# Mutating a nanobody against a YcfA family protein

Our target is a YcfA family protein: MGKYEKLLFQILRGSSDANISFSDLVKLLSHFGFEMRVKGSHHIFRKDGVEERPNLQKEGSKAKPYQVKQVRNLILKYKLGDEE

We start from this nanobody, with each chain numbered sequentially: QVQLVESGGGLVQAGGSLRLSCAASESIFSIGAMGWFRQAPGPEREFVATIYTVGGLTYYRNSVKGRFTISRDNAKNTVYLQMNNMKPEDTAVYYCAAGGLLRPRRVEKYDYWGQGTQVTVSS

Folding the sequences together gives this model.
């Protein structure tokens, strides 16, 4: 099982939200087809078909639990990974 | 060594129902996604349905939406495929598979496979 499969598993399980790398979370969004723009510490994401424009602010090496929850909610709402 | 075991296949009349089961080892079930593919006469296995065994997301082939339901029993490391209103075109060997967490519809993303169970729908 690859690195991002394990990360997705951890995010969906919801028991490790405080221990998720910010850079890994950003790369997971890229795997799901989000485009990213960096403005200062803000990482702004966009994907066609997704109404939300997540704005994740980097504060250290780990993602904040609320950021992990945001990404989990996007995965669940849009069933990310549902592409051929 | 058999790592996934399908059961519940057989013969059913059109319009009927059948339930498939797939039992997995704890290590395979812990991958986090399991699903079903099918192969009719022809070269390719086609995606049918996948459930994430963590979080509970489900994905279906469009032609089976509303007729098939995938479900899980985490205590038994087992997933099920409830197939209702079956049609002759559902006739195939059904394979259980594990993997696909990032790309649940992609057959090449599944690393673990059962030996298959025959489902035949008579008209």
């Amino acid at each position: 099982m690859g690195k991002y499969e394990k990360l997705l598993f951890q995010i969906l399980r919801g028991s490790s939200d405080a221990n998720i790398s910010f850079s890994d979370l950003v790369k997971l969004l890229s795997h799901f087809g989000f485009e990213m723009r960096v403005k200062g510490s803000h990482h702004i994401f966009r994907k066609d078909g997704v109404e939300e424009r997540p704005n994740l602010q980097k504060e250290g090496s780990k993602a904040k639990p609320y950021q992990v929850k945001q990404v989990r909610n996007l995965i669940l709402k849009y069933k990310l990974g549902d592409e051929e | 060594q058999v790592q996934l075991v399908e059961s519940g296949g057989g013969l059913v009349q059109a319009g009927g129902s059948l339930r498939l089961s797939c039992a997995a080892s704890e290590s395979i079930f812990s991958i986090g996604a399991m699903g079903w593919f099918r192969q009719a006469p022809g070269p390719e296995r086609e995606f049918v349905a996948t459930i994430y065994t963590v979080g509970g997301l489900t994905y279906y082939r469009n032609s089976v939406k509303g007729r098939f339901t995938i479900s899980r029993d985490n205590a038994k490391n087992t997933v099920y495929l409830q197939m209702n209103n079956m049609k002759p075109e559902d006739t195939a060997v059904y394979y259980c598979a594990a993997g696909g967490l990032l790309r649940p519809r992609r057959v090449e993303k599944y690393d673990y496979w059962g030996q298959g169970t025959q489902v035949t729908v008579s008209s």

All structures and binding effects here are computed predictions, and none has been measured.

## 1. Pro104 to Tyr

We begin in the nanobody's CDR3 with Pro104 to Tyr, which is predicted to weaken binding severely. In the parent, meaning our best design so far, the proline rests against target Gly81. With tyrosine, the nanobody has no reliable placement on the target. Glycine allows a close approach, so there may be little room for a large ring, and proline may also help shape the loop.

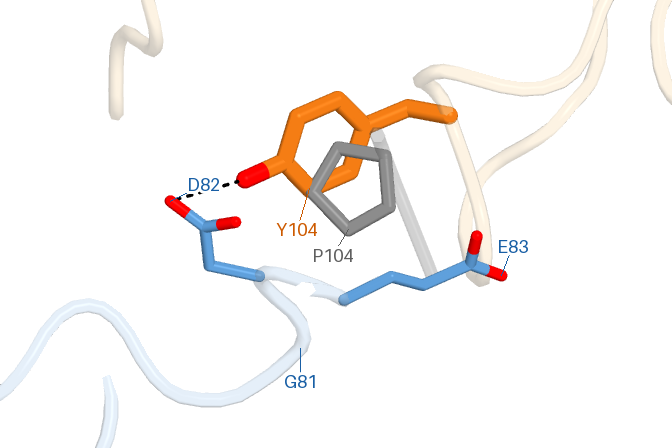
Pro104 to Tyr, with the old side chain in gray, the new one in orange, and target Gly81, Asp82 and Glu83 in blue. Each close-up shows one of several predicted models, with close polar atoms joined by dashes; a bond that most other predictions lack is treated as absent in the text.

## 2. Tyr59 to Asn

Over in CDR2, Tyr59 to Asn is expected to reduce affinity sharply. The tyrosine lies against target Lys79 and Asp82 and hydrogen bonds to the backbone of target Leu80. Asparagine yields no convincing complex. It can form hydrogen bonds too, but probably lacks the reach and broad face to cover this loop.

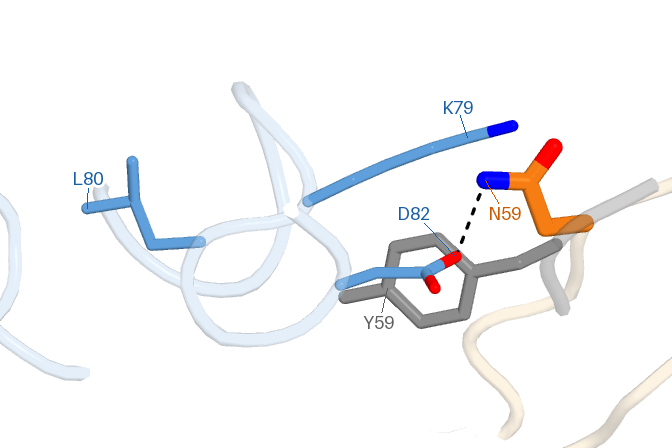
Tyr59 to Asn beside target Lys79, Leu80 and Asp82.

## 3. Thr58 to Asp

One residue earlier, Thr58 to Asp is predicted to strengthen binding. Threonine makes a backbone hydrogen bond to target Lys79. Aspartate keeps that bond and adds a salt bridge to the same lysine, while nanobody Leu57 gains contact with target Leu12. Pairing opposite charges where the backbone is already anchored is the likely benefit. This variant becomes the parent.

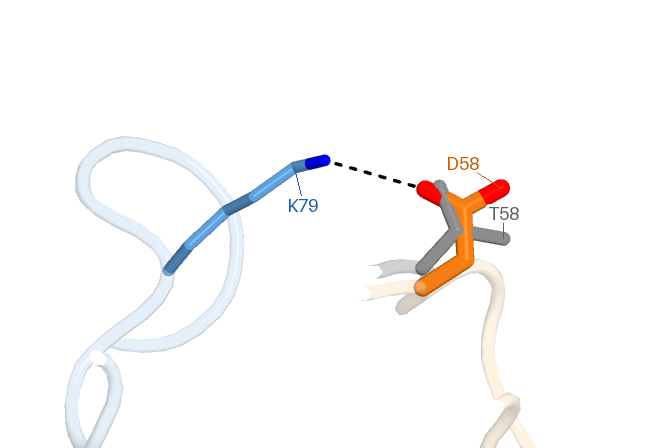
Thr58 to Asp next to target Lys79.

## 4. Leu101 to Asp

Now we put aspartate in CDR3. Leu101 to Asp is predicted to be highly damaging. The leucine touches target Met1, Glu5, Leu8 and Phe9, whereas the variant cannot be placed with confidence. Look at those neighbors: they are hydrophobic or acidic. A carboxylate here would presumably give up water only to face a like charge.

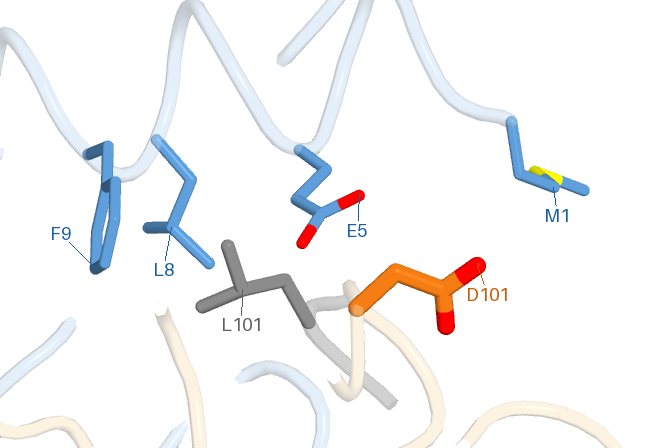
Leu101 to Asp among target Met1, Glu5, Leu8 and Phe9.

## 5. Gly100 to Val

Next door, Gly100 to Val is predicted to diminish binding greatly. Glycine has no consistent contact with the target. Valine reaches target Met1 and Glu5, and nanobody Leu102 picks up target His31. But nanobody Leu101 loses target Met1, Glu5 and Phe9. The branched side chain seems to rearrange the loop, making its own contacts at a neighbor's expense.

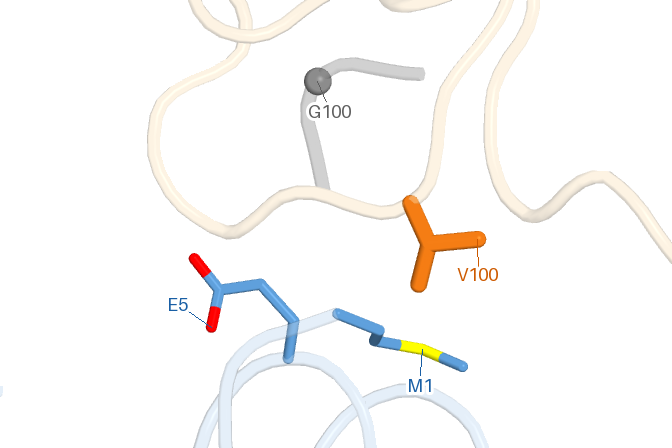
Gly100 to Val near target Met1 and Glu5, with the parent overlaid on the variant's pose.

## 6. Gly32 to Phe

In CDR1, Gly32 to Phe is expected to reduce affinity. The glycine only grazes target Met1 and Phe9. Phenylalanine settles against that methionine, and nanobody Thr53 gains contact with target Phe9. These added contacts do not explain the decline, though losing glycine's backbone freedom may carry a cost.

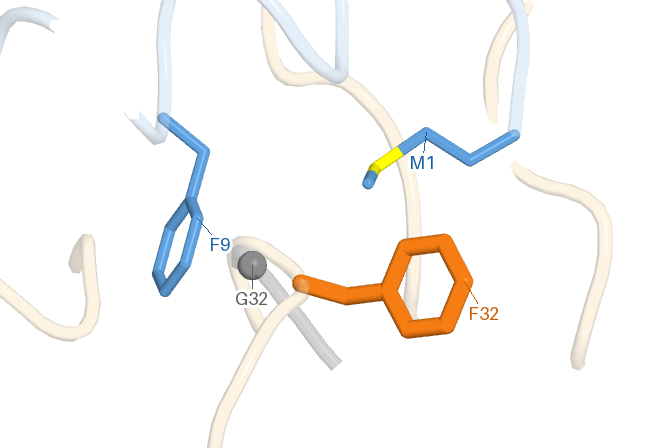
Gly32 to Phe alongside target Met1 and Phe9.

## 7. Leu101 to Val

Back in CDR3, Leu101 to Val is predicted to boost binding. Where leucine presses against target Met1, Glu5, Leu8 and Phe9, the shorter valine merely brushes Glu5, Leu8 and Phe9. The gains appear farther along the loop: nanobody Leu102 now meets target Leu28 and His31, and nanobody Arg103 meets target Gly81.

A smaller side chain may let its neighbors seat more closely, and valine does so without the charge that aspartate brings. We carry Val101 forward with Asp58.

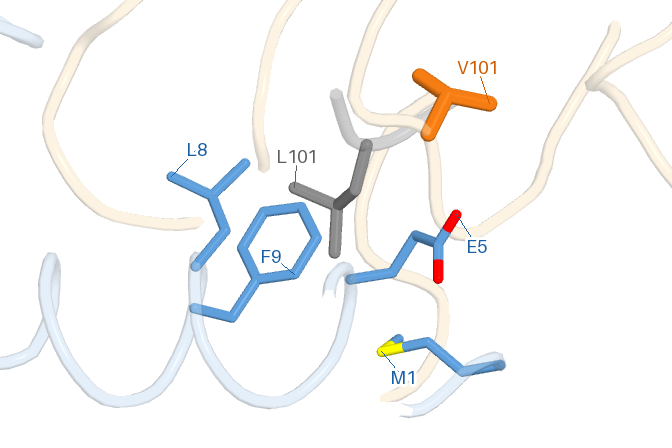
Leu101 to Val with target Met1, Glu5, Leu8 and Phe9.

## 8. Leu102 to Asn

At the adjacent position, Leu102 to Asn is predicted to weaken binding drastically. This leucine nestles among Tyr4, Glu5, Leu8, Leu28, His31 and Phe32 on the target's helices. With asparagine, no dependable binding arrangement emerges. The two side chains are similar in shape, so the likely trouble is a polar amide in a largely hydrophobic site.

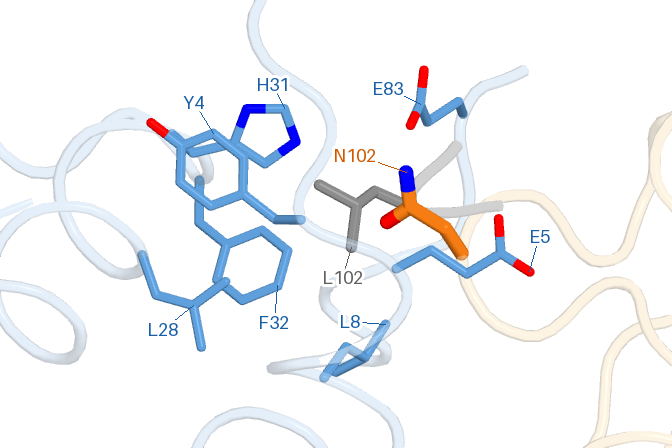
Leu102 to Asn amid target Tyr4, Glu5, Leu8, Leu28, His31, Phe32 and Glu83.

## 9. Tyr59 to Phe

We return to CDR2, where Tyr59 to Phe is expected to enhance affinity. Removing the hydroxyl leaves the ring against target Lys79 and Asp82, but the hydrogen bond to target Leu80 disappears. Nanobody Leu102 also loses target Leu28.

Those losses cannot account for an improvement. Perhaps the hydroxyl's bond does not repay the cost of taking it out of water. Phe59 joins Asp58 and Val101 in the parent.

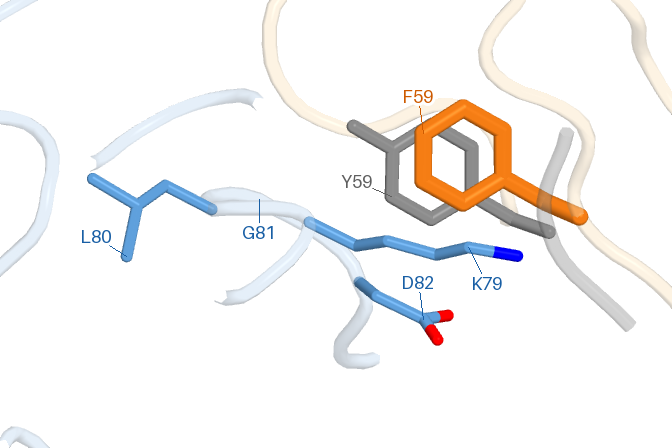
Tyr59 to Phe beside target Lys79, Leu80, Gly81 and Asp82.

## 10. Phe59 to His

With Phe59 to His, we try another ring, and it is predicted to diminish binding markedly. Histidine still touches target Lys79 and Asp82, but the wider interface shifts. Nanobody Val54, Val101 and Arg105 gain contacts. Meanwhile, nanobody Tyr52 loses target Phe9, Leu102 loses target Phe32, and Arg103 loses its hydrogen bond to target His31. A smaller, more polar ring may support the overall fit less well.

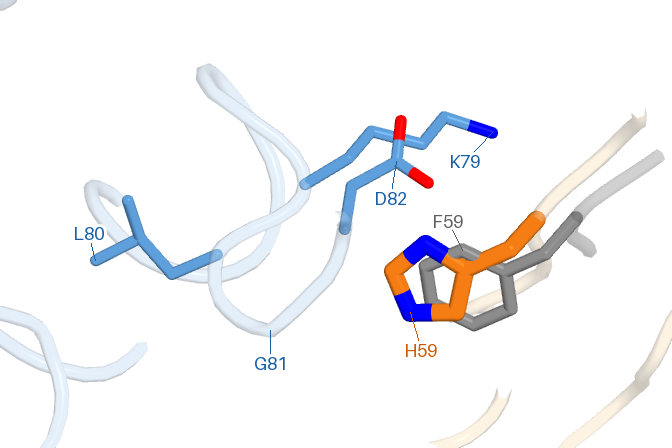
Phe59 to His along the target loop from Lys79 to Asp82.

## 11. Arg105 to Trp

In CDR3, Arg105 to Trp is predicted to be severely damaging. The arginine lies along target Asp82 and Glu83, forming a salt bridge with the aspartate. The tryptophan variant has no trustworthy bound position. A rigid, neutral ring is probably a poor substitute for a flexible positive charge beside this acidic tail.

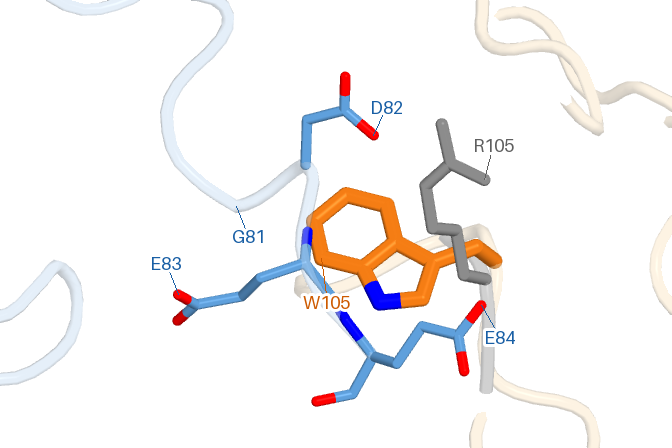
Arg105 to Trp near target Gly81, Asp82, Glu83 and Glu84, with the variant overlaid on the parent's pose.

## 12. Ala33 to Trp

A large drop in affinity is expected from Ala33 to Trp in CDR1. Alanine makes only glancing contact with target Phe9, and tryptophan leaves the geometry of the complex uncertain. A light contact need not mean an empty pocket: this much bulk may crowd the target or the nanobody's own loops.

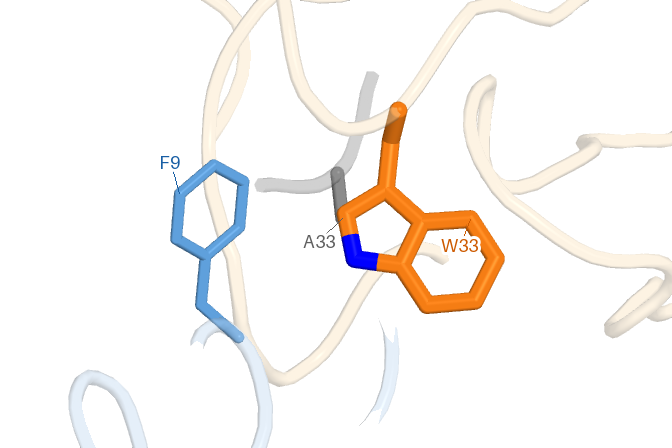
Ala33 to Trp next to target Phe9.

## 13. Phe59 to Leu

Phe59 to Leu, in CDR2, is predicted to weaken binding substantially. The parent's ring covers target Lys79 and Asp82, while leucine gives no well-defined complex. So hydrophobicity alone seems insufficient. Taken with asparagine and histidine, this suggests a preference for the broad, six-membered ring that phenylalanine and tyrosine share.

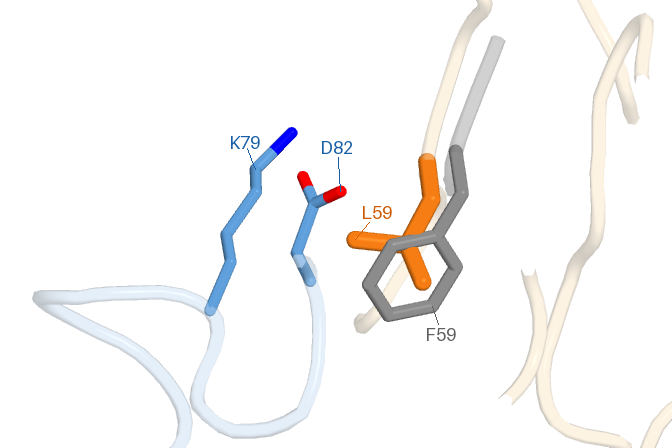
Phe59 to Leu with target Lys79 and Asp82.

## 14. Arg105 to Asn

We revisit CDR3 with Arg105 to Asn, which is expected to reduce affinity steeply. Asparagine finds a hydrogen bond to target Glu84, but gives up arginine's contacts with target Asp82 and Glu83, including the salt bridge. Neutral replacements both large and small fare poorly here, which points to the value of charge and reach.

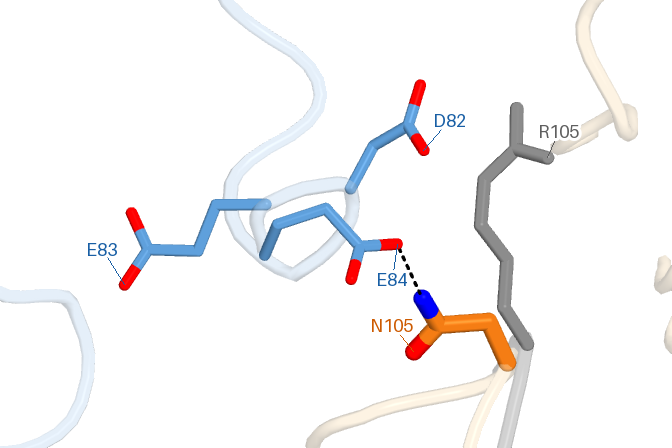
Arg105 to Asn beside target Asp82, Glu83 and Glu84.

## 15. Leu57 to Thr

The CDR2 mutation Leu57 to Thr is predicted to diminish binding heavily. Leucine spans target Leu76 and Lys79, while threonine retains only the lysine. Nanobody Val101 gains contacts with target Glu5, Leu8 and Phe9, but nanobody Tyr52 loses target Leu8 and Phe9, and Arg103 loses its bond to target His31. Leucine's hydrophobic reach may help hold the whole interface in register.

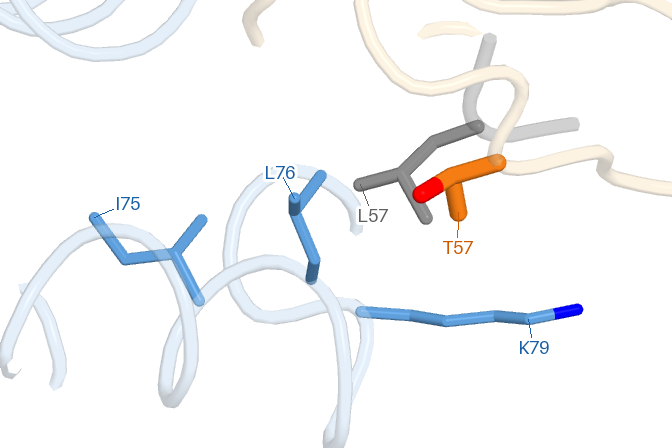
Leu57 to Thr near target Ile75, Leu76 and Lys79.

## 16. Ile31 to Pro

In CDR1, Ile31 to Pro is predicted to be tolerated, leaving binding essentially unchanged. Either residue just skims target Met1, which suggests that this side chain contributes little. Nanobody Phe29 loses its packing against target Arg13 without an evident net cost. With no clear gain, the parent keeps isoleucine.

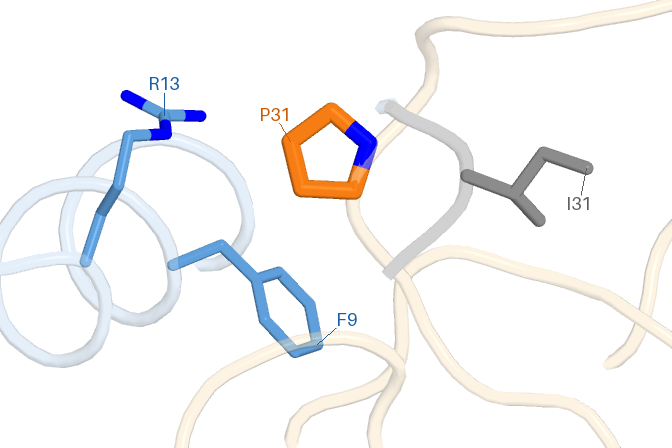
Ile31 to Pro with target Phe9 and Arg13.

## 17. Tyr52 to Leu

Tyr52 to Leu, in CDR2, is predicted to weaken binding greatly. Tyrosine spreads across target Leu8, Phe9 and Leu12, whereas leucine scarcely reaches Leu12. Nanobody Val101 picks up target Phe9, but nanobody Phe29 stops packing against target Arg13, and nanobody Arg103 and Arg105 lose their interactions with target Glu83. The ring's breadth appears important for covering this hydrophobic helix face, and Tyr52 stays.

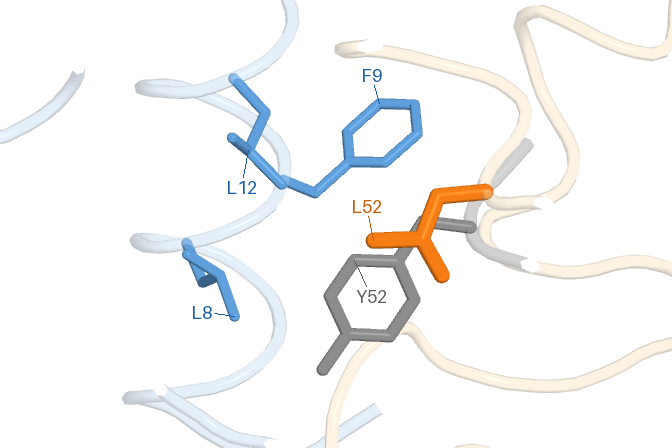
Tyr52 to Leu facing target Leu8, Phe9 and Leu12.

## What this target wants from a binder

Our best design is variant 9, combining Thr58 to Asp, Tyr59 to Phe and Leu101 to Val. Its interface is modelled with confidence, and it is predicted to bind far more strongly than the starting nanobody.

Here is its sequence: QVQLVESGGGLVQAGGSLRLSCAASESIFSIGAMGWFRQAPGPEREFVATIYTVGGLDFYRNSVKGRFTISRDNAKNTVYLQMNNMKPEDTAVYYCAAGGVLRPRRVEKYDYWGQGTQVTVSS

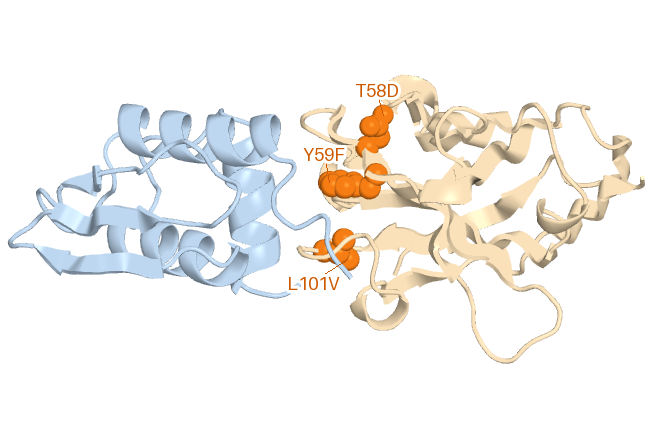
The final complex, with the target in pale blue, the nanobody in pale orange and the mutated side chains as orange spheres.

On the target's helices, the predictions favor hydrophobic coverage. That means a broad ring at nanobody position 52 over target Leu8, Phe9 and Leu12, a leucine at 57 reaching target Leu76, and a leucine at 102 among target Tyr4, Leu8, His31 and Phe32. Beside it, position 101 does best with the small, nonpolar valine.

Along the target's tail, they favor complementary charge and close fit: aspartate at nanobody position 58 for target Lys79, arginine at 105 for target Asp82, phenylalanine at 59 across both, and proline at 104 against target Gly81. Nanobody Arg103 also pairs with target Glu83, although no variant tests it directly.

The predictions argue against polar replacements at the nanobody's hydrophobic positions, against neutralizing Arg105, and against adding bulk at Gly32, Ala33 or Gly100. They favor side chains that suit their own patch of the target while leaving their neighbors well seated.